Biochemist: The target is a gene transfer agent family protein from Emcibacter: MRGREVRLTLDGRERLCVPSFRAIIEIEERLGGLVGLASRAADGDIGLREVSVILWATMDERPVFEDLGQMVLSAGLVNVMAAVRDLLAICLTGGGEPVLPGKS

The starting minibinder is: SVEDLPPITRGEFRQFKRELKAFMRALVAELRKLAREGKMGTEKFNQTARILVAAIDISAAIKTATPRQIQAYRLDAEELVRMFEALQ

Co-folded model of the target and the binder:
């Protein structure tokens, strides 16, 4: 079961990301449609800008955007990518029951 | 069960990864088509999106899975393909 929250460590602190309606609108305004973005993220075909926008838009306590970008650089893109993919999946479906029940 | 499956070979795994990527691209293309047709929010759109999320989850899971677990995920992906075909 996929929840509606994602947690990750940035700058030595646990950060909470919760995709909201507003966050989704902000992501699409800056990065384009969610469907294409999720596919690119699954392929590893997104960079610092996309990752930073997605994390920033969904964070419950938003740092200044440039500061977040530096935190992502320090953590490394590889280390935050799982959280970003989770966030995009939640944006697409709202979380909940997997389509293939009982399989994992 | 997973322990009853043969481990995936390296060649089979490379082919599975290629096929999974192609499938995800097909799902994306369908979702974009439905959005252009004004069909976002329909059952067909929602189910296609859930299949895409499941495919993305498989793509992530196989990065740390054992060869037997990857065989189980390949069977799951085949079921996702059948579900998508049924929506067509």
């Amino acid at each position: 079961m996929r929840g509606r929250e994602v947690r990750l460590t940035l700058d030595g602190r646990e950060r909470l990301c919760v995709p909201s309606f507003r966050a989704i609108i902000e992501i699409e305004e800056r990065l384009g449609g969610l469907v294409g973005l999720a596919s690119r993220a699954a392929d590893g075909d997104i960079g610092l800008r996309e990752v930073s926008v997605i994390l920033w838009a969904t964070m419950d306590e938003r740092p200044v955007f440039e500061d977040l970008g530096q935190m992502v650089l320090s953590a490394g893109l590889v280390n935050v990518m799982a959280a970003v993919r989770d966030l995009l999946a939640i944006c697409l479906t709202g979380g909940g029951e997997p389509v293939l029940p009982g399989k994992s | 069960s997973v322990e009853d499956l043969p481990p995936i070979t390296r060649g089979e795994f490379r082919q599975f990864k290629r096929e999974l990527k192609a499938f995800m691209r097909a799902l994306v293309a369908e979702l974009r088509k439905l959005a252009r047709e004004g069909k976002m929010g329909t059952e067909k759109f929602n189910q296609t999106a859930r299949i895409l999320v499941a495919a993305i989850d498989i793509s992530a899971a196989i990065k740390t899975a054992t060869p037997r677990q990857i065989q189980a995920y390949r069977l799951d992906a085949e079921e996702l393909v059948r579900m998508f075909e049924a929506l067509q």

All structures and binding effects here are computed predictions, not experimental findings.

Would swapping the starting design for a candidate with leucine 80 to tyrosine improve binding?

Structural biologist: No, it is a predicted setback. Leu80, on the binder's third helix, rests against the target's Leu100. With tyrosine there is no reliable pose, so I can only infer that a larger ring with a polar tip suits that spot poorly. Leucine stays.

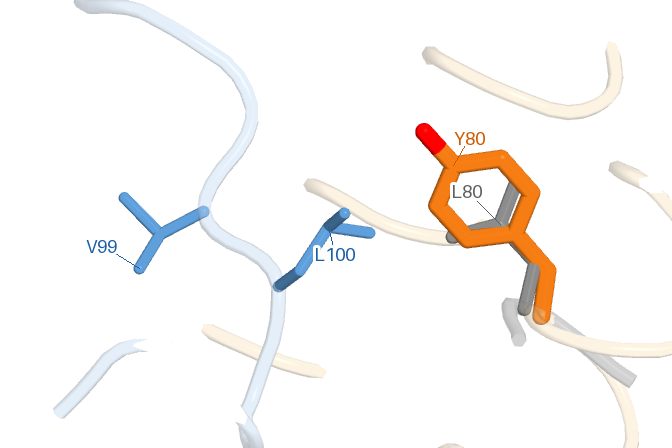
Leucine 80 to tyrosine, with the old side chain gray, the new one orange, and target residues Val99 and Leu100 blue. These views use one predicted model apiece and draw its polar contacts as dashes; a bond that most other predictions lack is treated as absent in the text.

Biochemist: True or false: arginine 32 to lysine plus alanine 49 to threonine would cost some binding.

Structural biologist: False; predicted binding improves, and this becomes the working design. Arg32 only grazes the target's Gly36, and Lys32 makes no lasting contact. On the second helix, Ala49 hardly reaches target Leu92 and Thr93, whereas Thr49 settles against Leu92. Binder Lys21 also gains contact with target Asp43. Threonine may fill a gap, but neither mutation is tried alone.

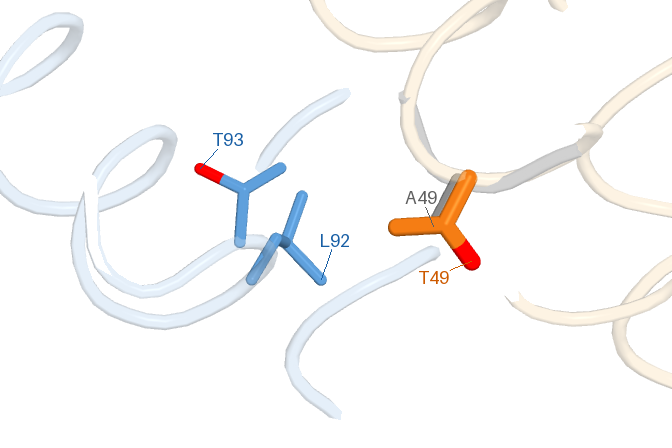
Alanine 49 to threonine, beside target Leu92 and Thr93.

Biochemist: Would methionine 24 to lysine bind less well than the working design?

Structural biologist: Yes, less well in the prediction. Met24, on the first helix, lies against target Ala42. Lysine instead forms a salt bridge with target Asp43, which binder Lys21 stops touching. The charge pair apparently doesn't repay the lost packing, so methionine remains.

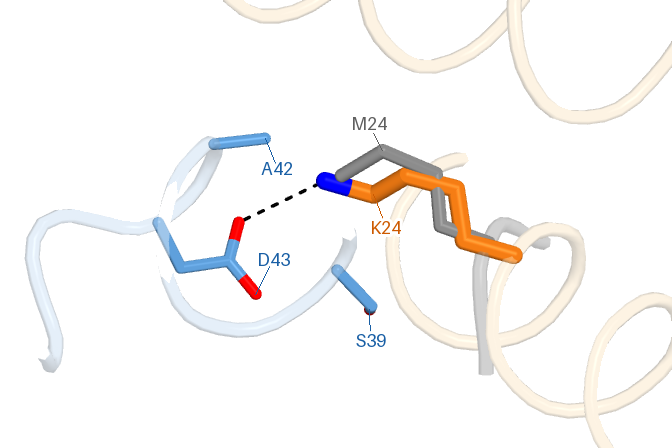
Methionine 24 to lysine, with target Ser39, Ala42 and Asp43.

Biochemist: What happens if aspartate 57 is changed to asparagine?

Structural biologist: Predicted binding drops sharply. Asp57, on the second helix, forms a salt bridge with target Arg2, and the candidate cannot be placed with confidence. Asparagine is similar in size but neutral, which suggests the charge matters. Aspartate is kept.

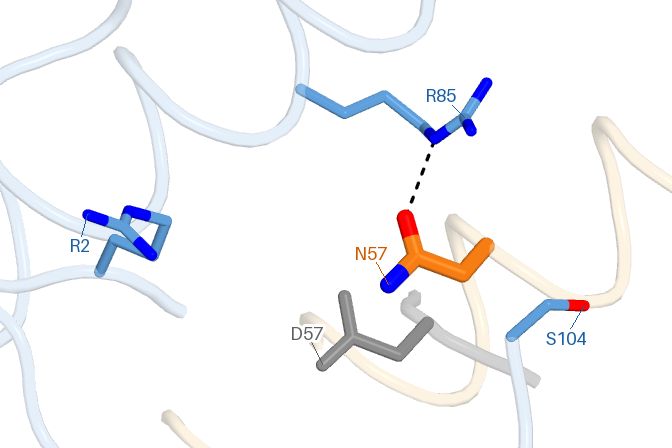
Aspartate 57 to asparagine, with target Arg2, Arg85 and Ser104.

Biochemist: What verdict would you give lysine 21 to isoleucine?

Structural biologist: Very unfavourable; modelled binding falls a long way. Lys21 leans on target Asp43 from the first helix, while isoleucine leaves the pose uncertain. A branched hydrocarbon is probably a poor neighbour for that acid, so lysine stays.

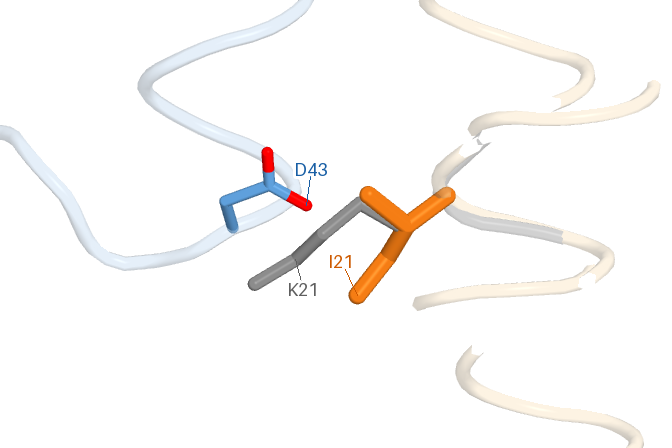
Lysine 21 to isoleucine, overlaid on the earlier design's pose near target Asp43.

Biochemist: Does alanine 60 to valine with leucine 80 to asparagine make a weaker binder?

Structural biologist: Yes, it is predicted to be weaker, and both are dropped. Ala60 touches target Arg85 and Leu80 touches target Leu100, but the candidate has no dependable pose. Valine might crowd its neighbour, or polar asparagine might give up hydrophobic packing.

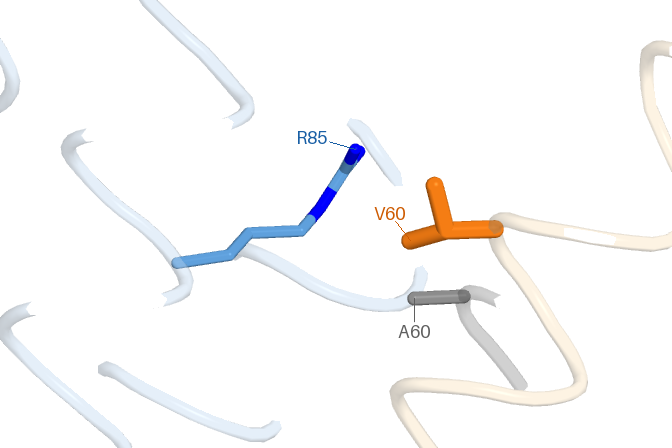
Alanine 60 to valine, beside target Arg85.

Biochemist: Would arginine 50 to methionine improve on the working design?

Structural biologist: No, it is a computed setback, so arginine remains. Arg50, on the second helix, lies against target Thr93. Methionine gives no trustworthy pose; perhaps this spot needs arginine's reach or its broad hydrogen-bonding tip.

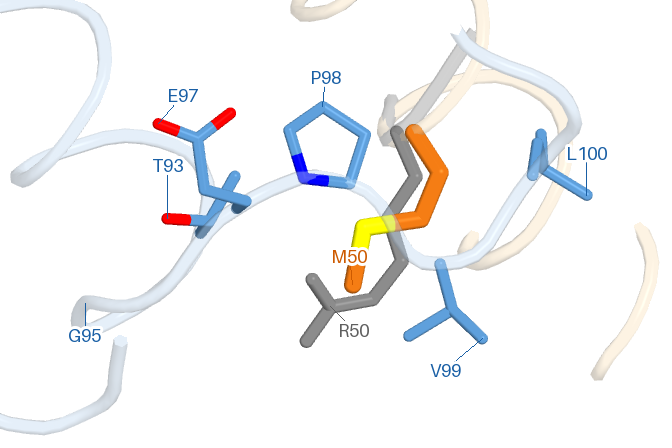
Arginine 50 to methionine, with target residues including Thr93, Gly95 and Val99.

Biochemist: True or false: lysine 63 to phenylalanine plus leucine 80 to phenylalanine would cost binding.

Structural biologist: True, the predicted loss is large, and neither is kept. Binder Lys63 sits near target Arg85, so removing its like charge could ease repulsion. But Leu80, the partner of target Leu100, changes too, and without a credible pose this pair doesn't show which is responsible.

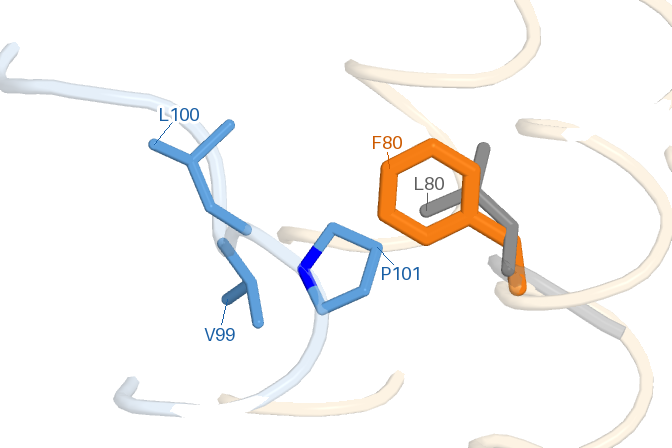
Leucine 80 to phenylalanine, with target Val99, Leu100 and Pro101.

Biochemist: Would alanine 72 to glutamine bind less well?

Structural biologist: No, it is expected to bind about as well. Neither side chain at this third-helix position holds a contact with the target, which may explain the indifference. Alanine stays.

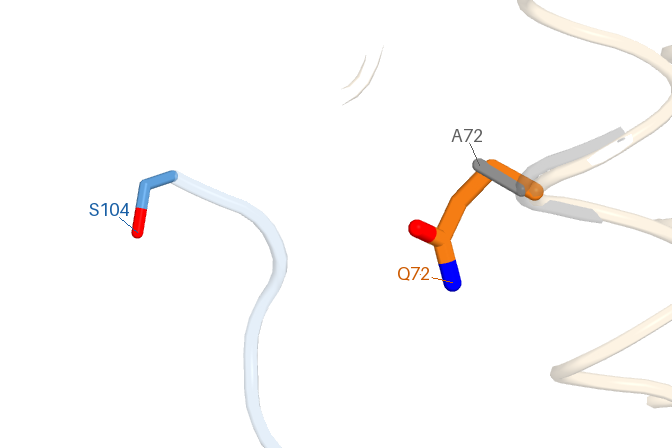
Alanine 72 to glutamine, with target Ser104.

Biochemist: What happens with methionine 24 to serine together with leucine 80 to phenylalanine?

Structural biologist: Predicted binding decreases, so the working design stands. The original side chains meet target Ala42 and Leu100 respectively, and the new arrangement is unresolved. Serine may be too short, or phenylalanine too bulky.

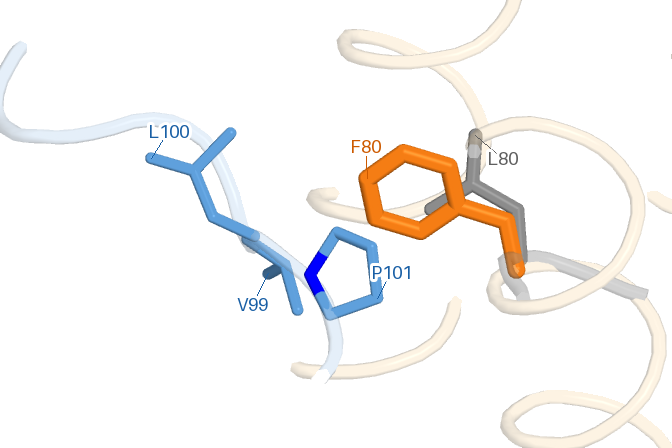
Leucine 80 to phenylalanine, near target Val99, Leu100 and Pro101.

Biochemist: Your verdict on lysine 21 to leucine with arginine 50 to lysine?

Structural biologist: Strongly unfavourable in the prediction; neither carries forward. Lys21 contacts target Asp43 and Arg50 contacts target Thr93, but no convincing pose emerges for their replacements. This echoes the earlier losses at both positions, though it cannot tell us whether lysine alone would serve at 50.

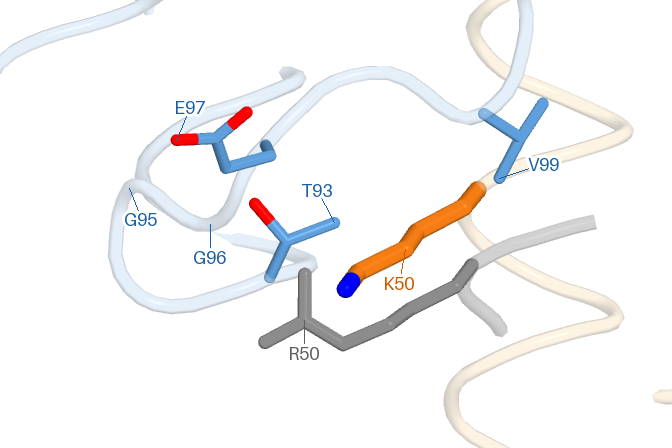
Arginine 50 to lysine, with target residues including Thr93, Gly95 and Glu97.

Biochemist: Does valine 28 to isoleucine with valine 53 to leucine weaken the binder?

Structural biologist: No, modelled binding is about unchanged, although the pose shifts. Residue 28 moves from target Val35 to Ala38 and Ser39. Residue 53 keeps target Ala89 but trades Leu92 and Thr93 for Arg85. Binder Phe45 picks up target Val35 and Leu92, and binder Asn46 picks up Thr93, while the binder's Lys21, Leu31 and Ile56 lose target Asp43, Val35 and Ala38 respectively. Gains and losses seem to cancel, and the pair is not adopted.

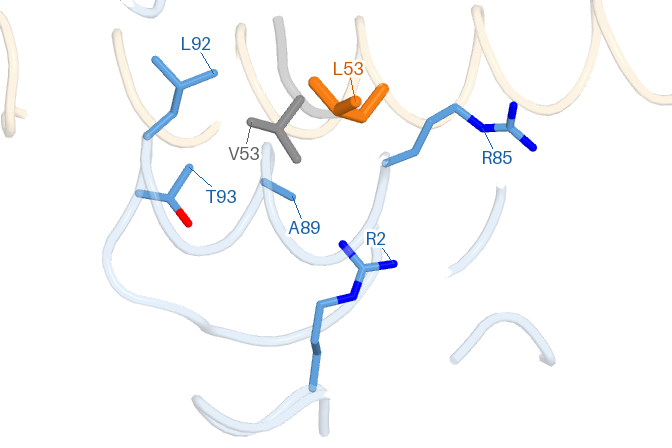
Valine 53 to leucine, with target residues including Arg85, Ala89 and Leu92.

Biochemist: Would leucine 80 to phenylalanine on its own be an improvement?

Structural biologist: No, it is a major predicted setback. Leucine's contact with target Leu100 gives way to an uncertain pose. This mutation is therefore enough to do harm alone and, as with tyrosine, I suspect a rigid ring fits badly. Leucine stays.

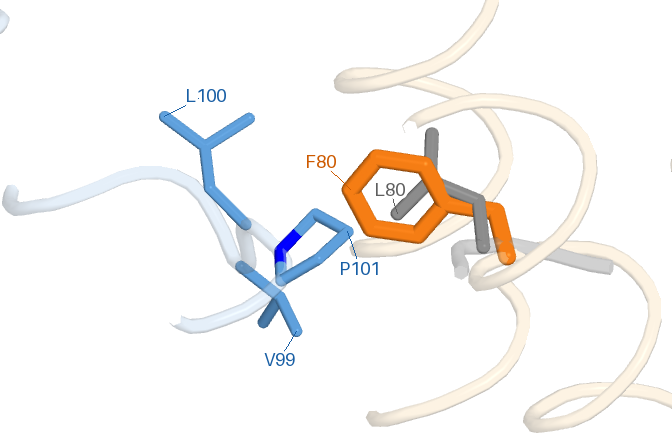
Leucine 80 to phenylalanine, alongside target Val99, Leu100 and Pro101.

Biochemist: True or false: alanine 35 to lysine would cost binding.

Structural biologist: False; it gains predicted binding and joins the working design. Neither residue at this first-helix position touches the target consistently, so the contacts don't explain the gain.

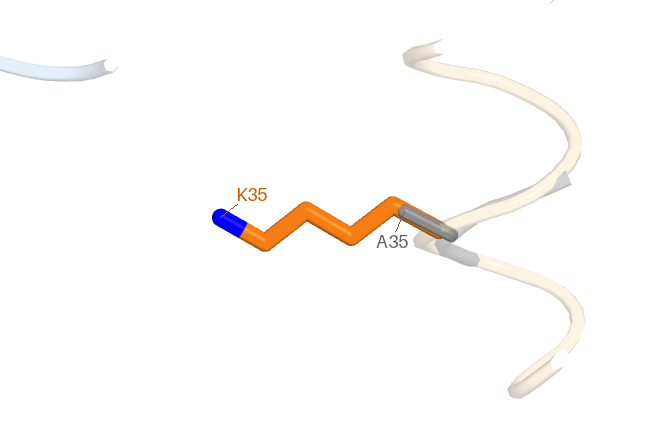
Alanine 35 to lysine, with no target residue close enough to draw.

Biochemist: Would valine 53 to phenylalanine bind less well?

Structural biologist: No, it is predicted to bind far better, and is carried forward. From the second helix, valine touches target Ala89, Leu92 and Thr93. Phenylalanine keeps Ala89 and Leu92 and reaches Ala38, Arg85 and Leu88, plausibly filling a largely hydrophobic hollow between target helices. The pose shifts too: binder Val28 moves from target Val35 to Ser39, binder Lys35 and Phe45 take over from Leu31 against Val35, and binder Lys21 leaves target Asp43.

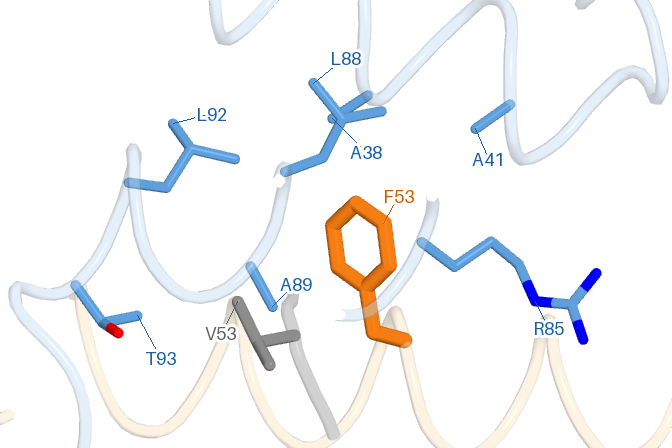
Valine 53 to phenylalanine, with target residues including Ala38, Arg85, Leu88, Ala89 and Leu92.

Biochemist: What happens with glutamine 47 to tyrosine plus aspartate 57 to serine?

Structural biologist: Computed binding decreases, and both are discarded. Gln47 just brushes target Val99, while tyrosine rests on Pro101. Asp57 now bridges to target Arg85, despite the like charge of nearby Asp86, and serine scarcely reaches that arginine. Binder Arg50 also loses target Thr93 and Val99, and binder Asp76 loses Leu100. The missing salt bridge is a plausible cause, but tyrosine could contribute.

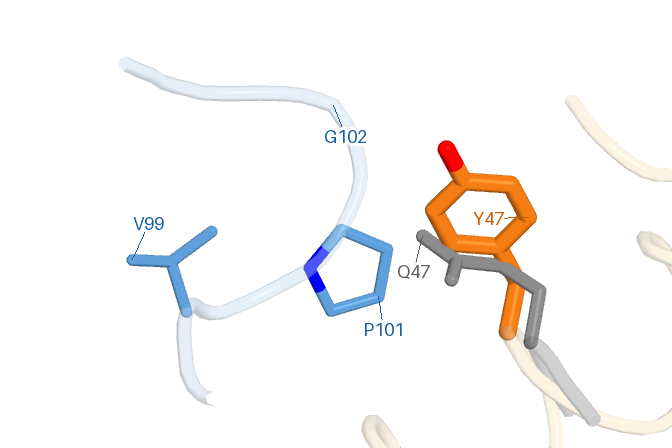
Glutamine 47 to tyrosine, with target Val99, Pro101 and Gly102.

Biochemist: What is the verdict on arginine 10 to glutamate?

Structural biologist: Neutral; predicted binding is flat. This first-helix position makes no stable target contact with either charge, so the reversal probably goes unfelt. Arginine remains.

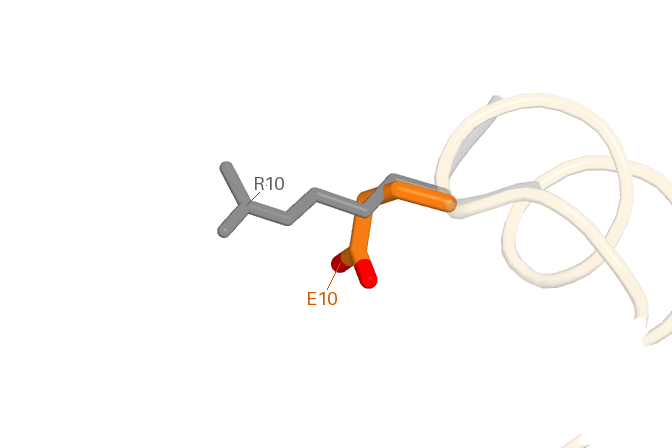
Arginine 10 to glutamate, with no target residue near enough to show.

Biochemist: Which design comes out best overall?

Structural biologist: The one combining arginine 32 to lysine, alanine 35 to lysine, alanine 49 to threonine and valine 53 to phenylalanine. It is predicted to bind far better than the start, with a confidently modelled interface.

Its sequence is: SVEDLPPITRGEFRQFKRELKAFMRALVAELKKLKREGKMGTEKFNQTTRILFAAIDISAAIKTATPRQIQAYRLDAEELVRMFEALQ

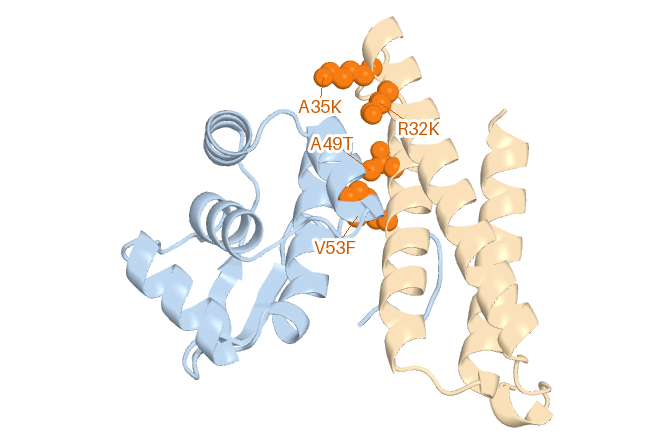
The final complex, with the target pale blue, the binder pale orange and side chains that differ from the start as orange spheres.

Biochemist: So what does this target want from a binder?

Structural biologist: The predictions favour an interface centred on the binder's second helix, with a large aromatic residue at 53 against target Ala38, Arg85, Leu88, Ala89 and Leu92. Around it, binder Phe45, Asn46 and Thr49 cover target Leu92 and Thr93, and binder Ile56 meets Ala41, Ala42 and Arg85. They also favour an acid at 57 facing a target arginine, and arginine at 50, which hydrogen-bonds to the backbone of target Gly95.

On the flanks, they prefer methionine at 24 against target Ala42 and leucine at 80 against Leu100 in the target's loop, with binder Met83 on neighbouring Val99. Lysine at 35 is favoured too, though its gain comes before its contact with target Val35.

They argue against aromatic rings at 80, lysine at 24, methionine at 50 and a neutral residue at 57. Hydrophobic replacements for binder Lys21 also look best avoided, at least in poses where it meets target Asp43.